An exposed protein strand poses a mixed chemical problem: its backbone offers hydrogen bonds, while its side chains place hydrophobic surface right beside charge. The site on the energy transducer TonB from Balneatrix alpica combines such a strand with nearby helical residues, both charged and nonpolar. The binder is a nanobody of 123 residues. All structures and binding outcomes here are computed, and none has been measured.

Target sequence: QAQAQAQAQAQAQAQAQAQAQAQAQAQAQQSASANRRASSILQAPRYVLGSAANPHPPYPERARRQGWQGQVVLGVWVNSNGEVVDIAVQQSSGYALLDRSALSTLKRWQFKPSGLARQHLPIRIEFRLDQ

Starting nanobody: QVQLQESGGGLVQAGGSLRLSCAASGQTIFISRIGWFRQAPGKEREFVALIKLYLDRTYYADSVQGRFTISRDNAETTVYLQMNSLKPEDTAVYYCAAASAGPDRRESDYQYWGQGTQVTVSS

In silico complex, binder last:
Amino acid sequence: QAQAQAQAQAQAQAQAQAQAQAQAQAQAQQSASANRRASSILQAPRYVLGSAANPHPPYPERARRQGWQGQVVLGVWVNSNGEVVDIAVQQSSGYALLDRSALSTLKRWQFKPSGLARQHLPIRIEFRLDQ
Amino acid sequence: QVQLQESGGGLVQAGGSLRLSCAASGQTIFISRIGWFRQAPGKEREFVALIKLYLDRTYYADSVQGRFTISRDNAETTVYLQMNSLKPEDTAVYYCAAASAGPDRRESDYQYWGQGTQVTVSS
């Protein structure tokens, strides 16, 4: 059980970070070519999964006992101060308990301030039991 | 798919109160807000109030601010509109509406609609 929790947290962290960074990099390269003199434009809100500001969603105890696993994709909208101003499930894990754990946790995340008006990014959270 | 069903409409004297309910069923995990709109005879449908379900943030049209309160129960996707200090100009068919995410004040921002409930405020 402790190994399953560690695996769920490690996989959620790695996948969320990799996908957010890859999407931000791809979109920054495609859209920034027309106006390079704007220079300081930030493309995506930044976060550090597992930090005090961005904690991992807890694995719900009932879901762990029942062997429920899956991944949920949340759309998260963030204002210029890094606060979450909208959040929605974009792809369900198949289990409401997992989806709600991710929602209840990420709605309270604090992102690094960007200075840009309301920005949106997808964040994938995976719940996995590797035993 | 999400279904919405309103209830609680009726006839009330000016100054009175009425409570509307909006029960959502179906794939409700995907909706992030529920709002109320109203349409008086001969007028366009207008925004009244909304609640962002997961953030518990509420927003109101200026015309109802301080008189109407939108809320939800914690366990179900049921949203309430408490209407106090009712005026004859509040007479309308009230619709609840739901959407996943995005802009939230216009009729076109909502994907799912109830059939409406009549509220009539007599002088």

Numbering runs sequentially along each chain and follows no antibody scheme. In the binder's CDR1 loop, Ile29 rests on target Asp99, Phe30 lies against target Val89, and Arg33 forms a salt bridge with target Asp86. In CDR2, Lys52 hydrogen-bonds to the backbone of target Val85, Tyr54 meets target Ile87 and Leu103, and Leu55 covers target Val85 through Ile87. Ala101 of CDR3 touches target Trp77. This design is the first running best, and each step tests one mutation against the running best of that moment.

The first step, G102K in CDR3, leaves predicted binding about the same. Glycine only grazes target Asp86 and Arg118, and lysine merely brushes Asp86, forming no salt bridge despite its opposite charge. Glycine stays.

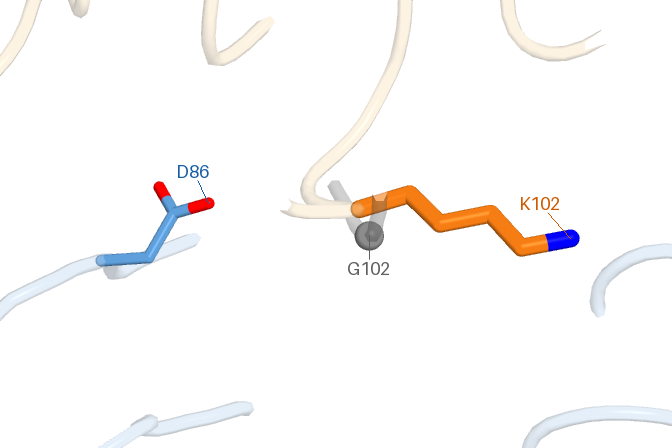
G102K near target Asp86, with the old binder laid onto the new pose, the old residue gray, the new side chain orange and the target blue. These views use one predicted model apiece and draw its polar contacts as dashes; the text follows the consensus of the predictions, so the two can differ.

S32I in CDR1 is predicted to impair binding severely. Serine sits in light contact with target Asp86, Ile87 and Ala88, whereas the isoleucine variant cannot be placed reliably on the target. There may be too little room beside the strand for a branched side chain.

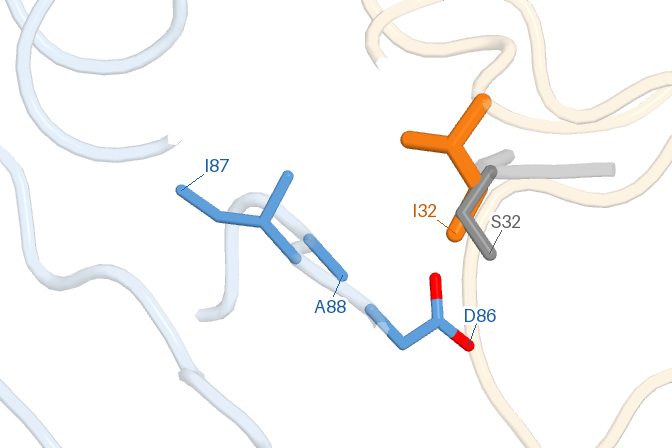
S32I beside target Asp86, Ile87 and Ala88.

With I29N, predicted binding is much weaker. Isoleucine leans on target Asp99, but asparagine yields no dependable model of the complex. Since the two are similar in size, the loss of nonpolar surface is a plausible cause.

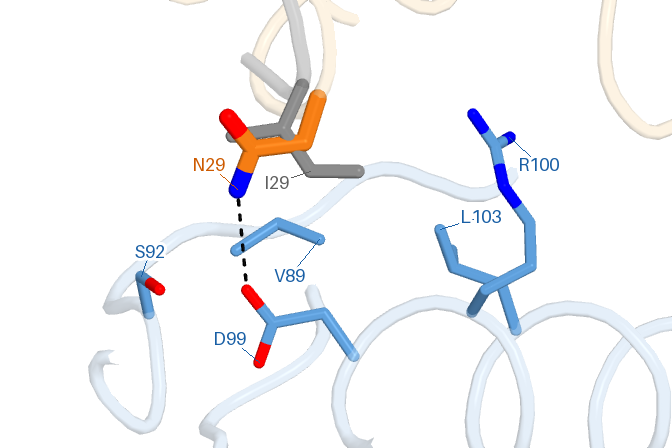
I29N among target Val89, Asp99, Arg100 and Leu103.

L55I makes no appreciable difference to predicted binding. Both isomers cover target Val85, Asp86 and Ile87, so this patch seems to accept either branching pattern. The running best keeps leucine.

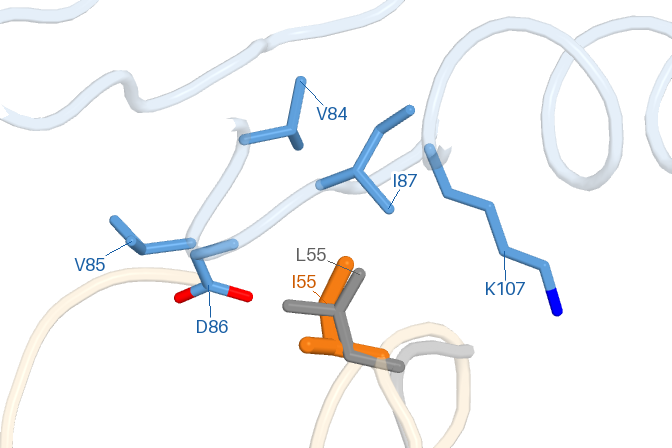
L55I beside target Val85, Asp86 and Ile87.

L55N, at the same position, is predicted to impair binding. Asparagine holds none of leucine's contacts steadily, and binder Tyr54 loses target Leu103. New CDR1 contacts do not compensate, suggesting that the strand needs a hydrophobic partner here.

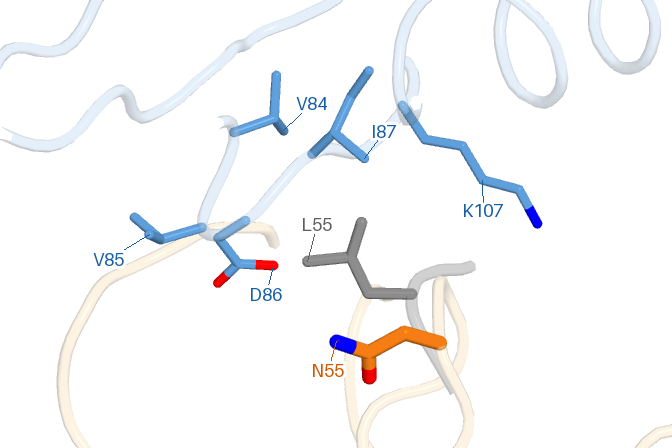
L55N with target Val84 through Ile87 and Lys107.

Predicted binding is weaker with I29V. The shorter residue leaves target Asp99 for Val89, Arg100 and Leu103, and its backbone hydrogen-bonds to that of Val89. These contacts look favorable and do not explain the decline.

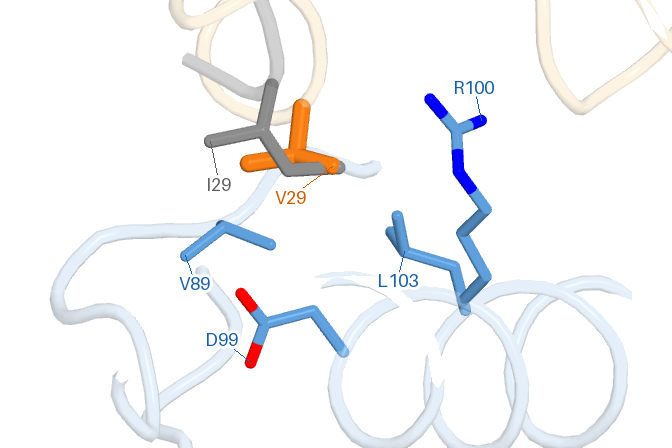
I29V among target Val89, Asp99, Arg100 and Leu103.

The mutation I29H is predicted to impair binding greatly. Histidine touches target Val89 in place of Asp99. A flat, polar ring is probably a poor substitute for isoleucine's aliphatic shape.

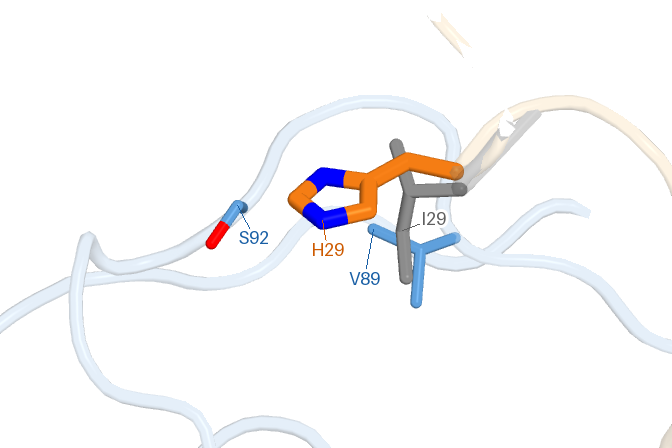
I29H near target Val89 and Ser92, with the old binder laid onto the new pose.

After S100T in CDR3, predicted binding is essentially unchanged. Neither serine nor threonine makes a lasting contact with the target, so the added methyl group apparently has nothing to engage. The mutation is not kept.

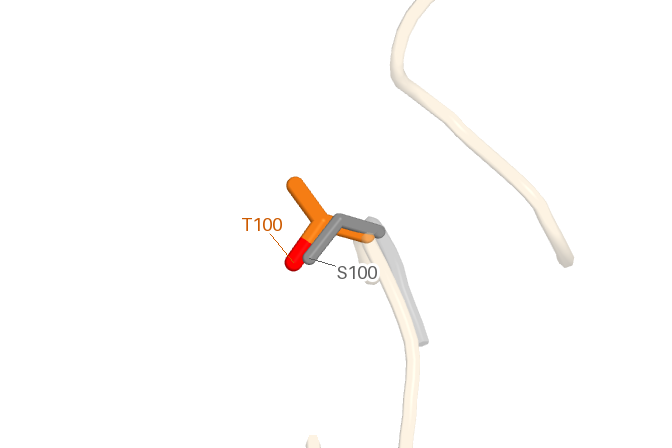
S100T, with no target residue near enough to draw.

I29Y makes predicted binding far weaker. Tyrosine keeps the contact with target Asp99, adds a hydrogen bond to it and reaches target Ala96, so the contacts alone do not account for the result. Alongside the asparagine, valine and histidine variants, it suggests that both isoleucine's size and its aliphatic character matter. The starting design is still the running best.

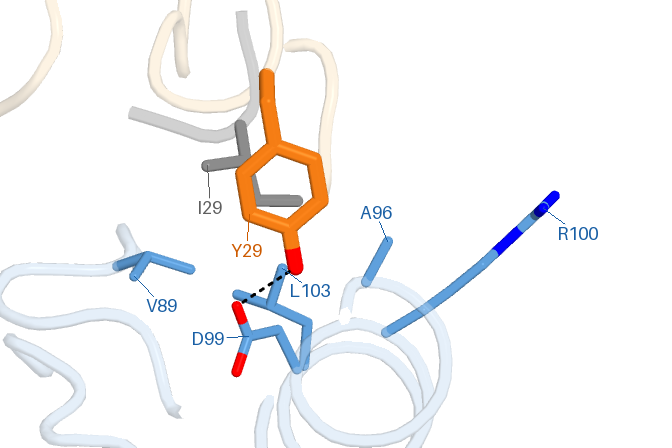
I29Y with target Val89, Ala96, Asp99, Arg100 and Leu103.

F30Y is predicted to improve binding, and this variant becomes the running best. Phenylalanine lies against target Val89 alone, while tyrosine extends along Val89, Gln90, Gln91 and Ser92 and hydrogen-bonds to the Ser92 backbone. Binder Ser32 also settles against target Ala88. The added hydroxyl probably anchors the ring where the strand gives way to a loop and backbone groups are available.

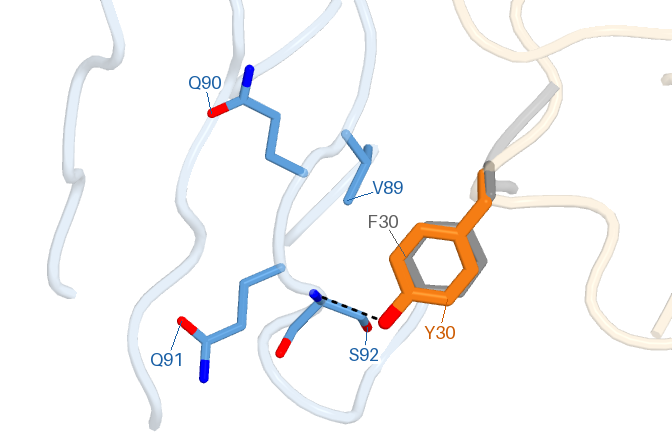
F30Y along target Val89, Gln90, Gln91 and Ser92.

Against this new running best, Y30V gives much weaker predicted binding. Valine only skims target Val89, giving up the contacts from Gln90 to Ser92 and the hydrogen bond. Hydrophobic character without the ring's reach appears insufficient.

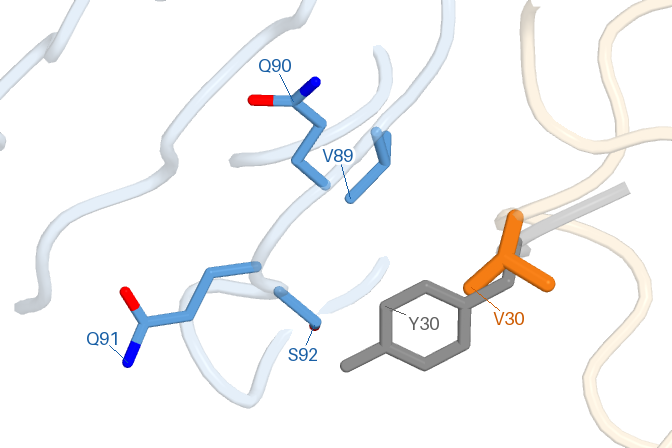
Y30V beside target Val89 through Ser92.

Y30G is predicted to impair binding sharply. With no side chain, the position trades all of tyrosine's contacts for a glancing one with target Ala88. Glycine may also loosen the loop, although the valine result suggests that losing the ring is damaging enough.

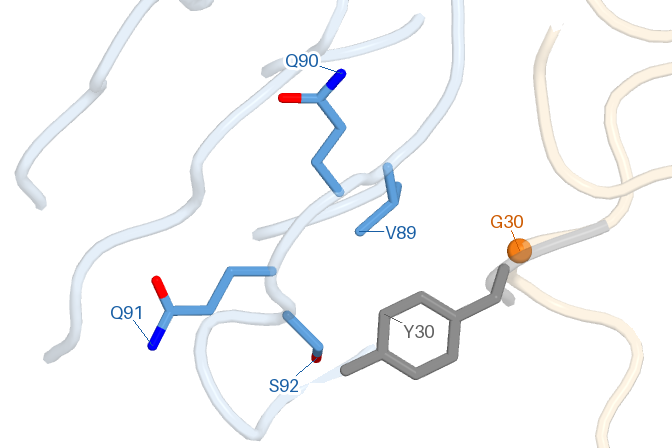
Y30G beside target Val89 through Ser92.

With Y54W in CDR2, predicted binding is stronger, and the mutation joins F30Y in the running best. Tryptophan preserves tyrosine's contacts with target Ile87 and Leu103, along with the hydrogen bond from its own backbone to target Lys107, and it also reaches target Arg100. The broader indole probably spans the surface between strand and helix more fully. The gain comes even though binder framework Arg72 now lies near the like charge of target Arg100.

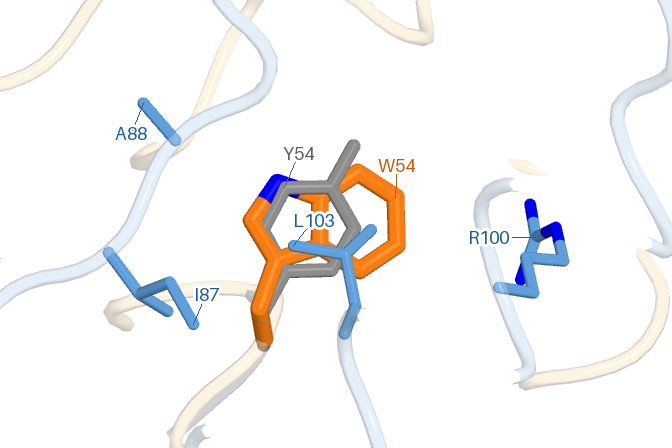
Y54W among target Ile87, Ala88, Arg100 and Leu103.

D56W leaves predicted binding far weaker. In the running best, binder Asp56 forms a salt bridge with target Lys107, whereas tryptophan finds no stable partner. The nanobody shifts, and its Tyr30 and Lys52 lose their hydrogen bonds to the target backbone. The charge pair may help hold the whole interface in register.

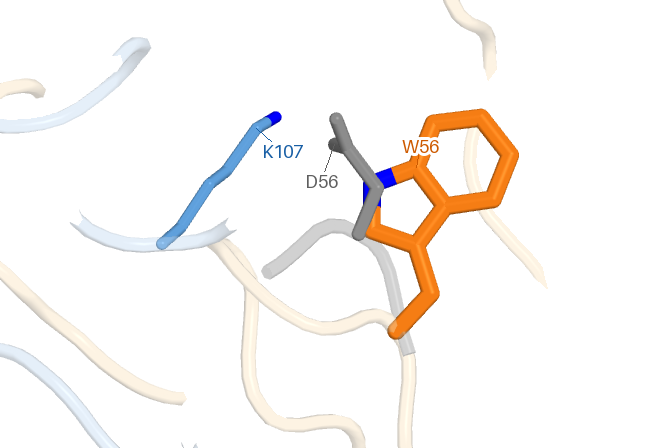
D56W near target Lys107.

The reversion Y30F is predicted to impair binding. Phenylalanine touches target Val89 and Ser92, but lacks tyrosine's contacts with Gln90 and Gln91 and its bond to the Ser92 backbone. Because only the hydroxyl differs, this step supports its value with binder Trp54 present as well.

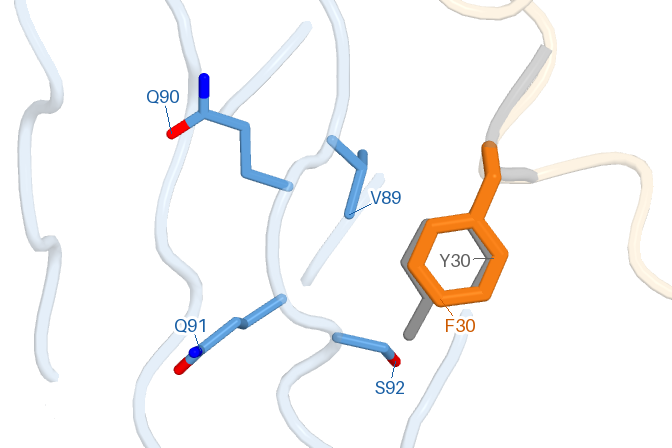
Y30F along target Val89 through Ser92, with the old binder laid onto the new pose.

Predicted binding becomes much weaker with G102N. The glycine backbone now hydrogen-bonds to target Asp86, which asparagine scarcely reaches. The binder moves, and its Tyr30 and Lys52 lose their bonds to the target backbone. Lysine was tolerated here in the starting design, which lacked the glycine's hydrogen bond, so any need for glycine may depend on the surrounding interface.

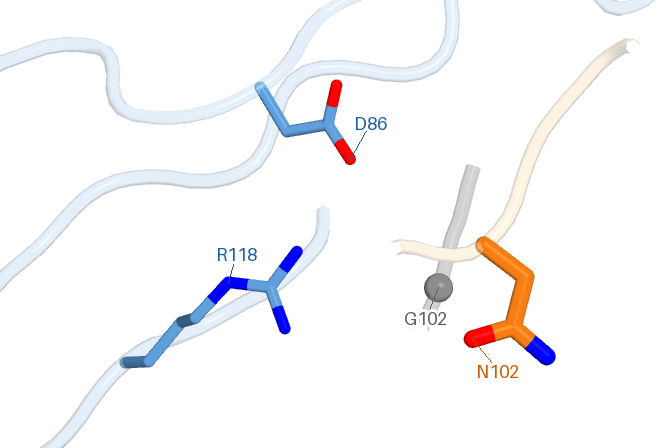
G102N near target Asp86 and Arg118.

S32D is predicted to impair binding heavily. Serine fits against target Ala88, but with aspartate no trustworthy arrangement of the complex emerges. Repulsion from target Asp86 could contribute, though the similar result with uncharged isoleucine points to size as a shared cause.

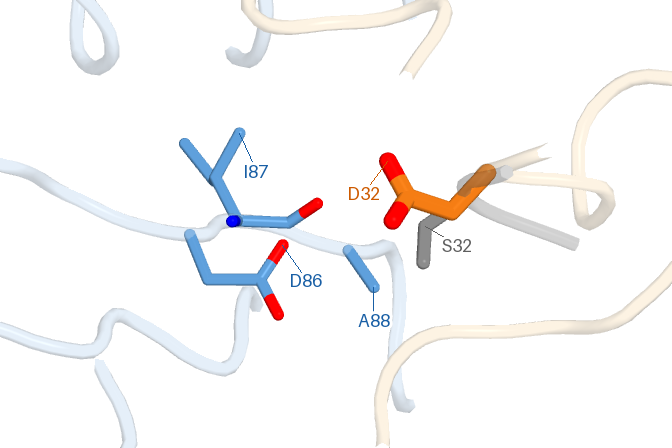
S32D beside target Asp86, Ile87 and Ala88.

With S32Y, predicted binding is far weaker. Tyrosine retains the contact with target Ala88 and hydrogen-bonds to the backbone of target Val89, but the nanobody is displaced. Binder Tyr30 loses its bond to target Ser92, binder Leu55 leaves target Ile87, and the salt bridge to target Lys107 breaks. All three replacements at position 32 are larger than serine, consistent with a tight space.

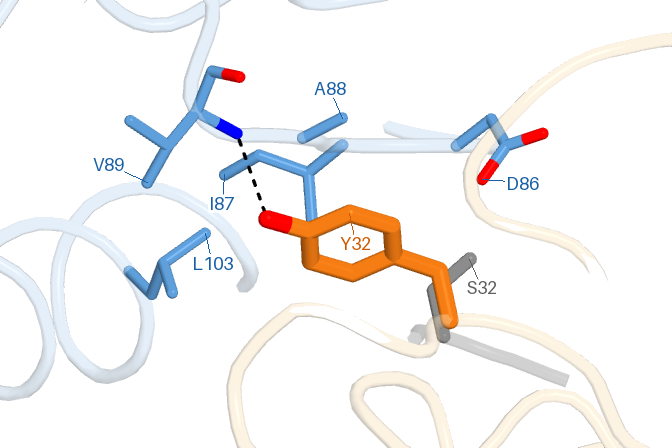
S32Y near target Asp86 through Val89 and Leu103, with the old binder laid onto the new pose.

The best design overall carries F30Y and Y54W. Its interface is modelled with confidence, and its predicted binding is much stronger than that of the starting nanobody.

Final sequence: QVQLQESGGGLVQAGGSLRLSCAASGQTIYISRIGWFRQAPGKEREFVALIKLWLDRTYYADSVQGRFTISRDNAETTVYLQMNSLKPEDTAVYYCAAASAGPDRRESDYQYWGQGTQVTVSS

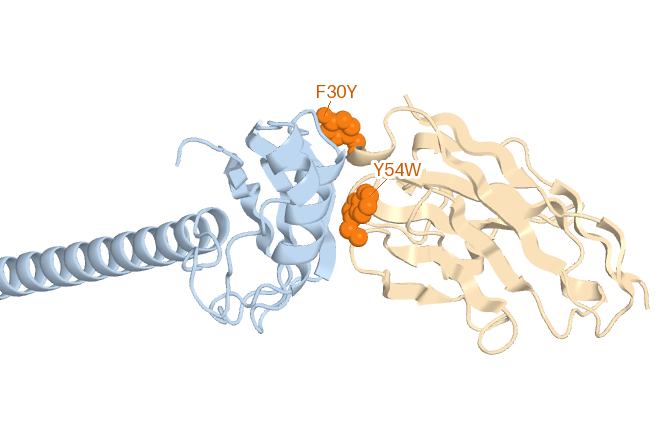
The final complex, with the target pale blue, the binder pale orange and the side chains from F30Y and Y54W as orange spheres.

For this target, the predictions favor two aromatic anchors on the binder. Tyrosine at 30 lays its ring along target Val89 to Gln91 and bonds to the Ser92 backbone, while tryptophan at 54 bridges target Ile87 on the strand and Arg100 and Leu103 on the helix. Aliphatic side chains support them, with isoleucine preferred at 29 and either leucine or isoleucine at 55. The favored polar contacts include binder Asp56 with target Lys107 and the backbone of binder Gly102 with target Asp86. Binder Arg33, Lys52 and Arg57 also make polar contacts, and binder Ala101 meets target Trp77, but no mutation tests their importance.

The predictions disfavor enlarging binder Ser32, placing polar residues at 29 or 55, removing the ring or hydroxyl at 30, exchanging the charge at 56 for bulk, and putting asparagine at 102. They also favor preserving the overall fit against strand and helix, since a new local hydrogen bond is a poor trade when established contacts are lost elsewhere.